# Tracing side-chain changes in a minibinder for cytidine deaminase

The target is cytidine deaminase from Thermodesulfobacteriota.

Target sequence: MLKFKEKAVNEKQLHLLSKAKDAALNSYSPYSKFRVGAAVLANDKIYLGANIENASLGLSICAERVALSNAIFNKAKDIEGIAVFCIDAKKIDSKTFFIQSLPCGACRQWISELAPNAWIVTNGSENPLSLKDLLPNAFNFNPD

Starting binder sequence: DPIEELDRVIEEIFERYRGDPQRLAEAFKAALRDFVERHSPEIHREARPFILYQLVEYYDNLPRELVRELLDFLNELANQ

Predicted complex (target, then binder):
């Protein structure tokens, strides 16, 4: 079970979540109908992304990777925070709501490479998360 | 389900009082205090993501000062 930090969500993080919510409207998700938005905060700038599905589902790209790609393309450095928001999430129960909001394994690996110290907020988590909460043994090309 | 009921109550408060920040804040705080008094800490913790979801949904429809006040109150309750 993932261990939550006891740090409360702050206004900056809530604002970034609202930007992720707006970004979800740009989703291309005709297969799942599950629209996800993401927002990456770096140097007081926000870089947006939304999921882009493909009929070959393995070729789909998550909102987080789109937002990270946008940030890197614009030469963002020292990424501070990442927000993920699914506007089609169903409020059935808190555990399902939380699990559905977490970045996928590929996204966690991208975050470990590009934004290892960023705080992560999602529509389903009660508190901000860190990468170590999600991927404690991340792959490292240069382990030394 | 107390979390589904709270979610509906908060949504109604936001819709009914969005033009009246003072009444909205009073109603929101009253609803959360009642919820905290009636349920276990585990249920409070489980409800928090849904309350935050509502704040995000209404973020652009409410004055920034009001959103900050509601978030601060929510976080203050979490420390009790």
């Amino acid at each position: 079970m993932l261990k939550f930090k006891e740090k409360a969500v702050n206004e900056k993080q809530l604002h970034l979540l609202s930007k992720a919510k707006d970004a979800a409207l740009n989703s291309y998700s005709p297969y799942s109908k599950f629209r996800v938005g993401a927002a990456v905060l770096a140097n007081d700038k926000i870089y947006l992304g939304a999921n882009i599905e493909n009929a070959s589902l393995g070729l789909s790209i998550c909102a987080e990777r789109v937002a990270l790609s946008n940030a890197i393309f614009n030469k963002a450095k020292d990424i501070e925070g990442i927000a993920v928001f699914c506007i089609d999430a169903k409020k059935i129960d808190s555990k399902t709501f939380f699990i559905q909001s977490l970045p996928c394994g590929a996204c966690r690996q991208w975050i470990s490479e590009l934004a290892p110290n960023a705080w992560i907020v999602t529509n389903g988590s009660e508190n901000p998360l860190s990468l170590k909460d999600l991927l404690p043994n991340a792959f490292n090309f240069n382990p030394d | 389900d107390p979390i589904e009921e709270l979610d509906r109550v908060i949504e109604e408060i936001f819709e009914r009082y969005r033009g009246d920040p003072q009444r909205l804040a009073e109603a929101f705080k009253a609803a959360l205090r009642d919820f905290v008094e009636r349920h276990s800490p585990e249920i409070h913790r489980e409800a928090r993501p849904f309350i935050l979801y509502q704040l995000v949904e209404y973020y652009d429809n409410l004055p920034r000062e009001l959103v900050r006040e509601l978030l601060d109150f929510l976080n203050e309750l979490a420390n009790q």

All structures and binding effects described here were computed, and none was measured.

## Mutant 1: R45K

R45K was predicted to bind about as well as the starting design, which remained the template, the best design so far. In the binder's helix 3, lysine lay against target E126 just as arginine had, suggesting that either long, positive side chain suited this acidic neighbor. Elsewhere, binder R64 gained a salt bridge to target E11, while binder L71 lost touch with target L14.

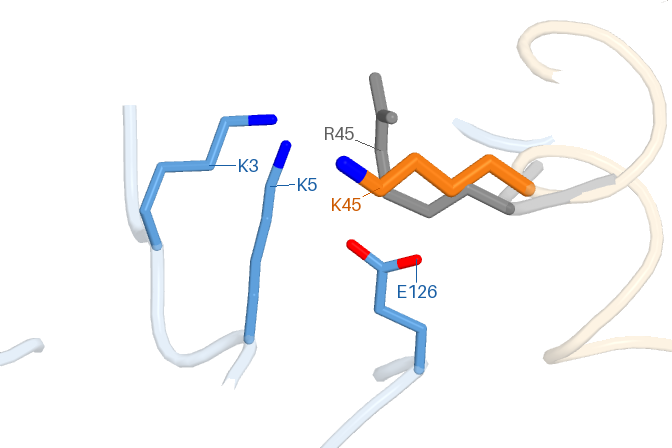
R45K near target K3, K5 and E126, with the old side chain gray, the new one orange and target residues blue. Throughout, dashed lines are the polar contacts of just the one model drawn; the text follows the consensus of the predictions, so the two can differ.

## Mutant 2: F73A

For binding, F73A was computed to be beneficial, and it became the template. Neither side chain at this helix 4 position made lasting contact with the target. However, binder Y53 gained hydrogen bonds to the backbone of target C86 and I87, while binder V56 left target L14. Removing the bulky ring may have let the helices settle differently.

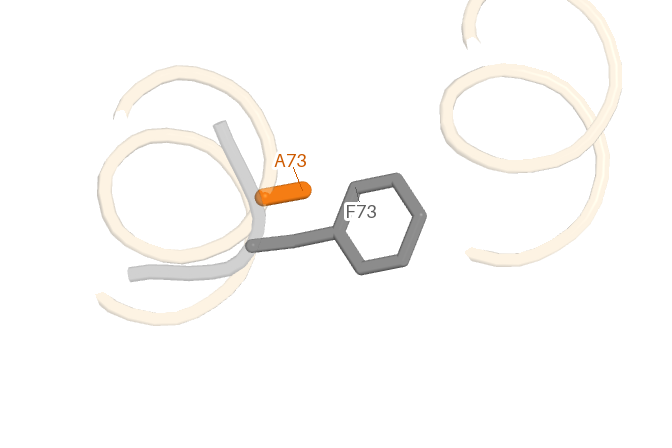
F73A, with no target residue near enough to be drawn.

## Mutant 3: R48N + N75F

With R48N + N75F, predicted affinity fell. In helix 3, asparagine still hydrogen-bonded to target E126 but could not supply arginine's salt bridge. In helix 4, phenylalanine rested against target K5 and A8 but lacked asparagine's hydrogen bond to the target's V9 backbone. Either polar loss could have outweighed the new hydrogen bonds from binder E46 to target S94.

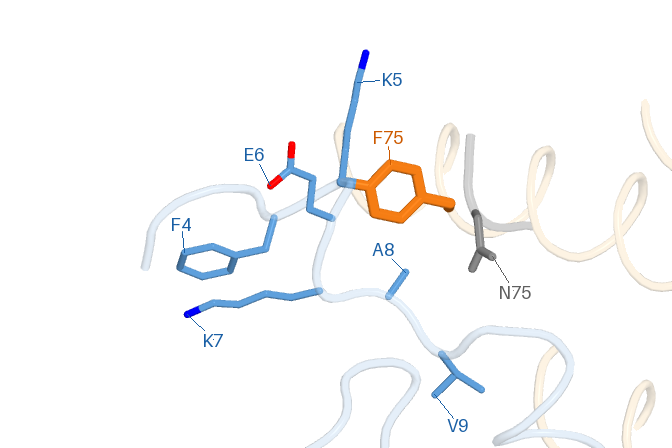
N75F beside target residues F4 through V9.

## Mutant 4: P49L

P49L came out far behind the template in predicted binding. Proline, in helix 3, had nestled against target F97, G124, S125 and E126; leucine kept only G124 and S125. Binder F50 also lost target D93 and S94, and binder D7 lost its salt bridge to target K91. In this template, the larger side chain apparently disturbed the fit beyond its own position.

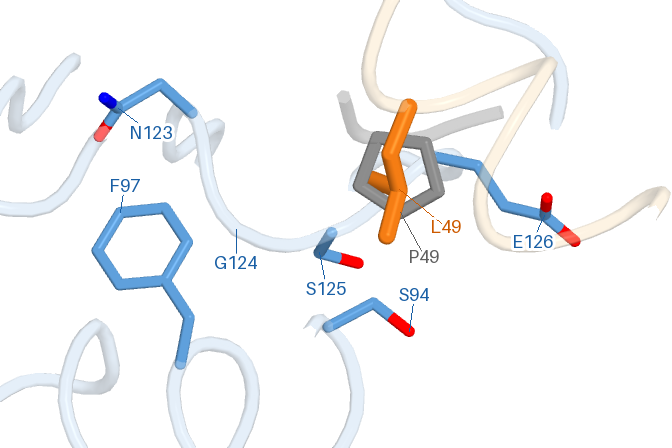
P49L among target S94, F97 and N123 through E126.

## Mutant 5: F50Q + R68Y

With F50Q + R68Y, the target was predicted to be held more weakly. The F50 ring in helix 3 had covered target K91, D93, S94 and F97, whereas polar glutamine only grazed K90 and S94. In helix 4, tyrosine stayed against target E11 but gave up arginine's salt bridge. Lost ring contact was a plausible cause, though the pair did not separate the effects.

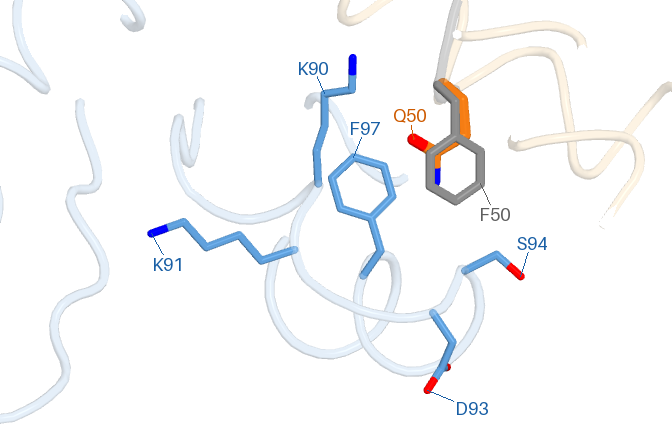
F50Q beside target K90, K91, D93, S94 and F97.

## Mutant 6: I3V + I43L + P49L + L74Y

I3V + I43L + P49L + L74Y improved modelled binding, and the whole set was carried forward. Positions 3 and 43, in helices 1 and 3, had no lasting target contact before or after. This time L49 retained target G124, S125 and E126, exchanging F97 for F98. In helix 4, Y74 hydrogen-bonded to the target's E126 backbone, which leucine's side chain could not do. Binder D7 and F50 shifted from target K91 to K90.

P49L alone had been very costly, so its companions apparently accommodated it or compensated for it. No single change could be credited.

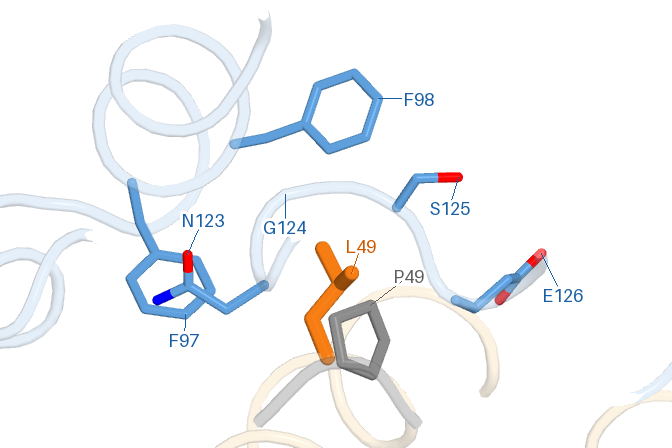
P49L among target F97, F98 and N123 through E126.

## Mutant 7: L55V

L55V behaved in the prediction as a severely compromised binder, with no reliable placement on the target. L55, in helix 3, had only brushed target L14, so contacts did not explain the size of the loss. Valine is shorter, branches near the backbone and favors helices less, so it may have unsettled the binder itself.

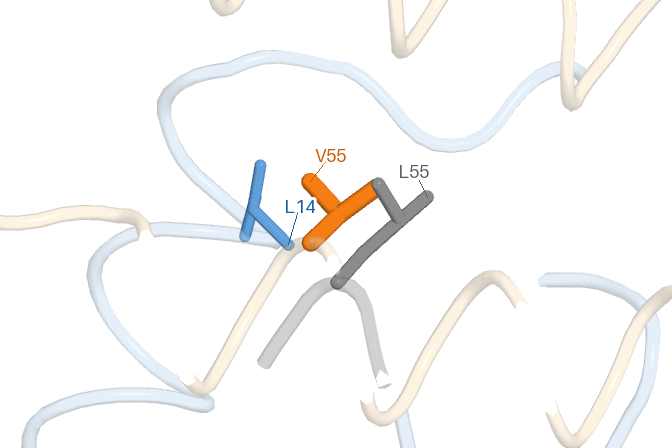
L55V near target L14.

## Mutant 8: E46R + L49I + V56I + Y59F

E46R + L49I + V56I + Y59F was computed to be strongly detrimental. All lay in helix 3. R46 still touched target S94 but lost glutamate's hydrogen bond. I49 met target F97 in place of F98 and the G124–E126 loop, and I56 traded target S18 for L14. F59, lacking tyrosine's hydroxyl, lost the hydrogen bond to target H15 and the contact with S18. These similar-looking replacements may have eroded the fit together.

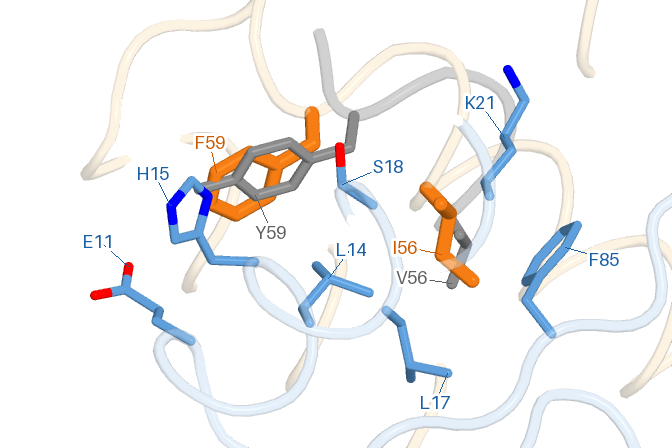
V56I and Y59F facing target L14, H15, L17, S18, K21 and F85.

## Mutant 9: L32M + L49A + L55A + Y74L

With L32M + L49A + L55A + Y74L, predicted affinity dropped steeply, and the complex was too uncertain for new contacts to be read. L32, in helix 2, had made no lasting target contact. The alanines shortened side chains that had faced the target's G124–E126 loop and L14, while L74 lacked the hydroxyl for bonding to the target's E126 backbone. Any of these losses might have contributed.

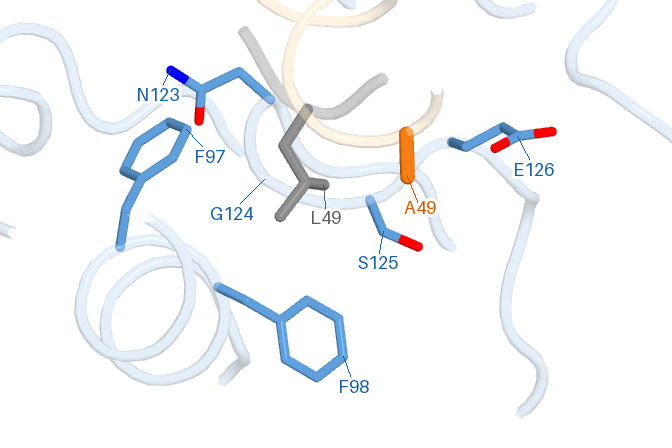
L49A near target F97, F98 and N123 through E126.

## Mutant 10: L52M + Y74K

L52M + Y74K fell well short of the template in predicted binding and had no dependable bound arrangement. L52, in helix 3, had lightly touched target L14, L17, T122, N123 and S125. Flexible methionine may have fitted there poorly, or lysine may have failed to replace tyrosine's ring and its hydrogen bond to the target's E126 backbone.

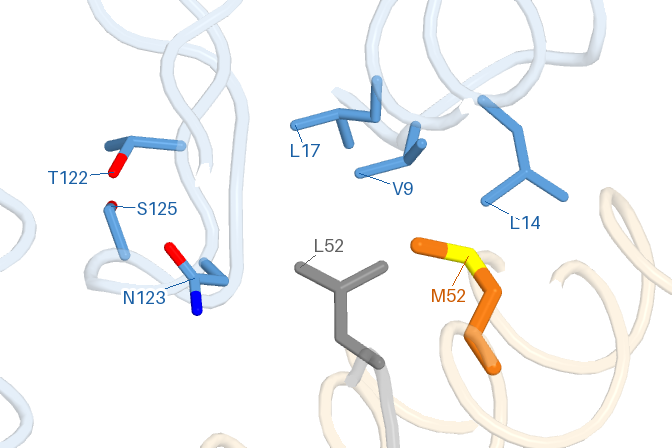
L52M, laid onto the earlier design's pose, near target V9, L14, L17, T122, N123 and S125.

## Mutant 11: L55K + E57S + Y59L + D60E

With L55K + E57S + Y59L + D60E, all in helix 3, the expected hold on the target was much weaker, and the binder's position was unresolved. K55 put a charge where leucine had skimmed target L14, and L59 could not reproduce tyrosine's hydrogen bond to target H15. E57 had only grazed target K21, and E60 preserved the negative charge that had sat near target D22. The changes at 55 and 59 seemed the likelier causes.

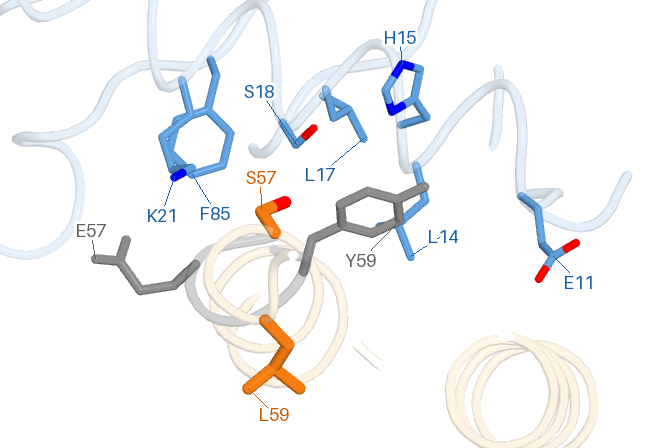
Y59L and E57S, laid onto the earlier design's pose, near target L14, H15, S18 and K21.

## Mutant 12: L32S + A78R

L32S + A78R strengthened predicted binding and became the template. Position 32 still made no lasting target contact. Near the end of helix 4, where alanine had made none either, arginine hydrogen-bonded to target N127 and the K7 backbone and lay against E126. Its length and hydrogen-bond donors plausibly let it bridge these target loops, although it was never tried without L32S. Binder R45 also gained contact with target F98, while binder E46 lost its hydrogen bond to target S94.

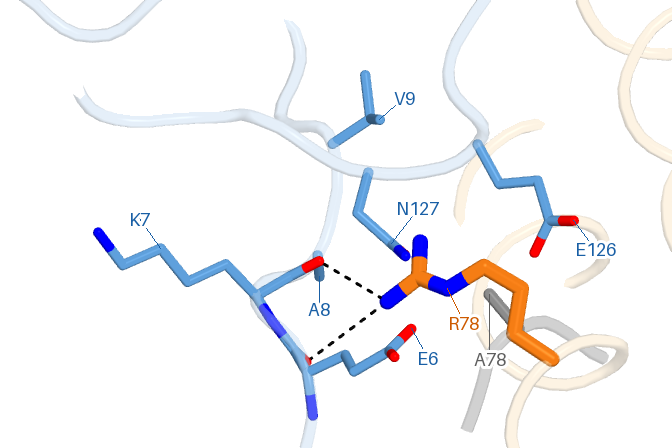
A78R among target E6 through V9, E126 and N127.

## Mutant 13: R68Q

R68Q behaved in the model as the template's equal and was not kept. Glutamine lost the salt bridge to target E11 and made only glancing contact, while binder V67 came to rest against E11. The bridge therefore seemed dispensable, at least with this compensation.

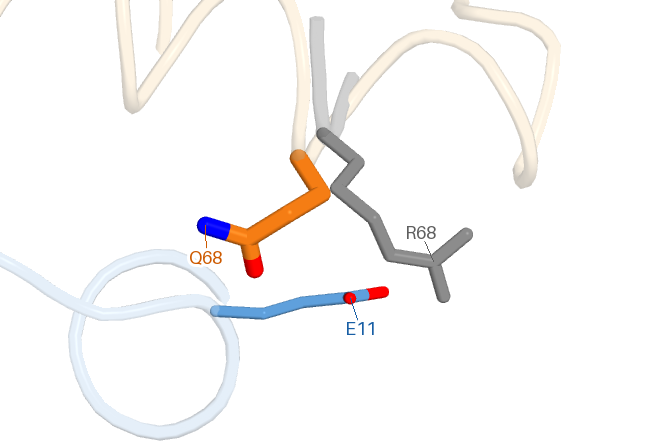
R68Q beside target E11.

## Mutant 14: D7E + L49A + I51V + N79R

For predicted binding, D7E + L49A + I51V + N79R was highly damaging, leaving no trustworthy complex. D7, in helix 1, had formed a salt bridge with target K90, and glutamate kept that charge. I51 and N79 had lacked steady target contacts. As in mutant 9, alanine at 49 may have been too small to reach the target's G124–E126 loop, but it was again one change among several.

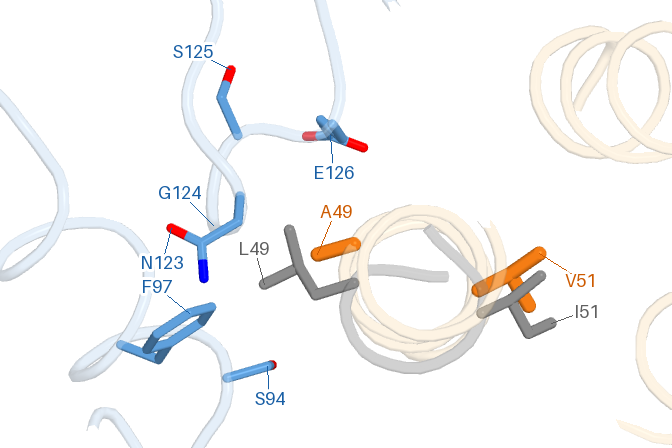
L49A and I51V near target S94, F97 and N123 through E126.

## Mutant 15: D7P + E46D

With D7P + E46D, computed affinity fell sharply. Proline removed the salt bridge to target K90 and may have distorted helix 1. D46 gained a hydrogen bond to target S94, but binder F50 lost contact with target K90, and binder Y53 lost contact with target I87. The new bond apparently could not offset this loosening.

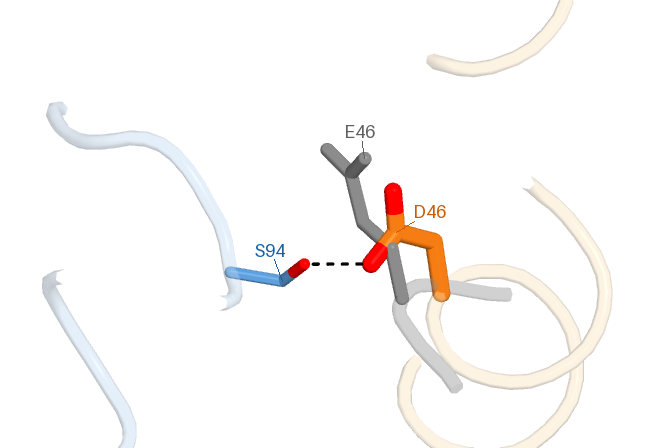
E46D beside target S94.

## Mutant 16: R18A + E46F + V56I + L71E

R18A + E46F + V56I + L71E trailed the template badly in predicted binding and could not be placed with confidence. R18, in a binder loop, had no lasting target contact. Bulkier side chains replaced E46, beside target S94, and V56, against target L17, S18, K21 and F85. L71, in helix 4, had lain against target V9, N10, E11 and L14. Glutamate there would bring a charge beside greasy side chains and acidic E11, a plausible but unisolated cause.

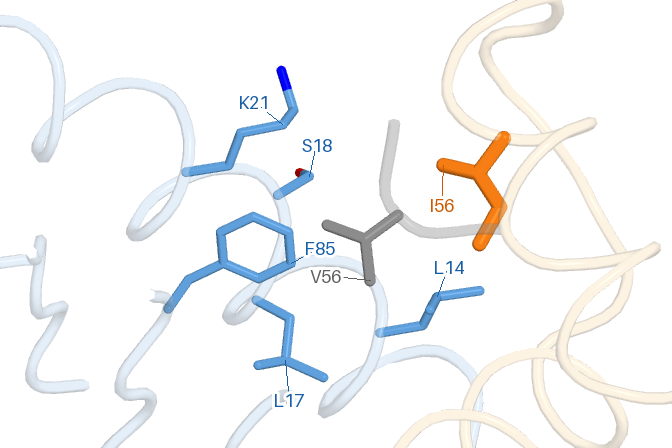
V56I, laid onto the earlier design's pose, near target L14, L17, S18, K21 and F85.

## What the target wants from a binder

The best design was mutant 12, carrying I3V + L32S + I43L + P49L + F73A + L74Y + A78R. It was predicted to bind far better than the start, with a confidently modelled interface.

Final binder sequence: DPVEELDRVIEEIFERYRGDPQRLAEAFKAASRDFVERHSPELHREARLFILYQLVEYYDNLPRELVRELLDAYNELRNQ

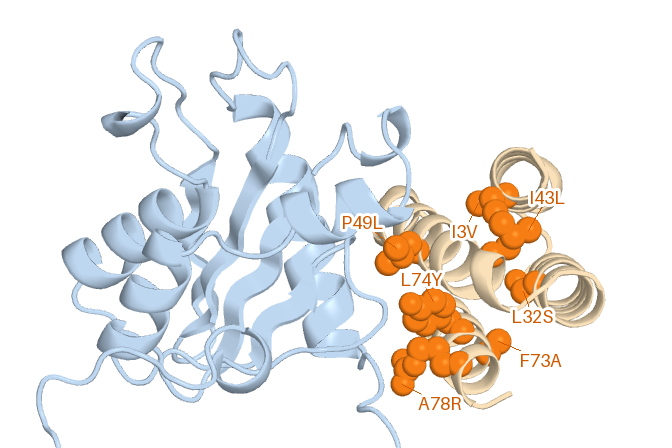
The final complex, with the target pale blue, the binder pale orange and side chains that differ from the start as orange spheres.

Binder helices 3 and 4 carried most of the interface. Along the target's E11–K21 helix, the predictions favored nonpolar V56 and L71, with Y59 supplying both a ring and a hydrogen bond to target H15. Around target F85, I87 and K90, they favored aromatic F50 and Y53, with acidic D7 pairing with K90.

Around target E126, the preferred side chains were positive or able to donate hydrogen bonds: arginine or lysine at binder position 45, plus R48, Y74 and R78. Binder N75 added a hydrogen bond to the target's V9 backbone. Many of these preferences came from combined changes and remained tentative.

Away from the target, the predictions favored alanine over phenylalanine at binder position 73, and at the interface they tolerated glutamine at 68. They argued against replacing L55 despite its slight contact, and against introducing L49 without its companion changes. Less directly, they disfavored shrinking L49, enlarging V56, replacing E46, Y59 or Y74, and putting proline at 7 or a negative charge at 71.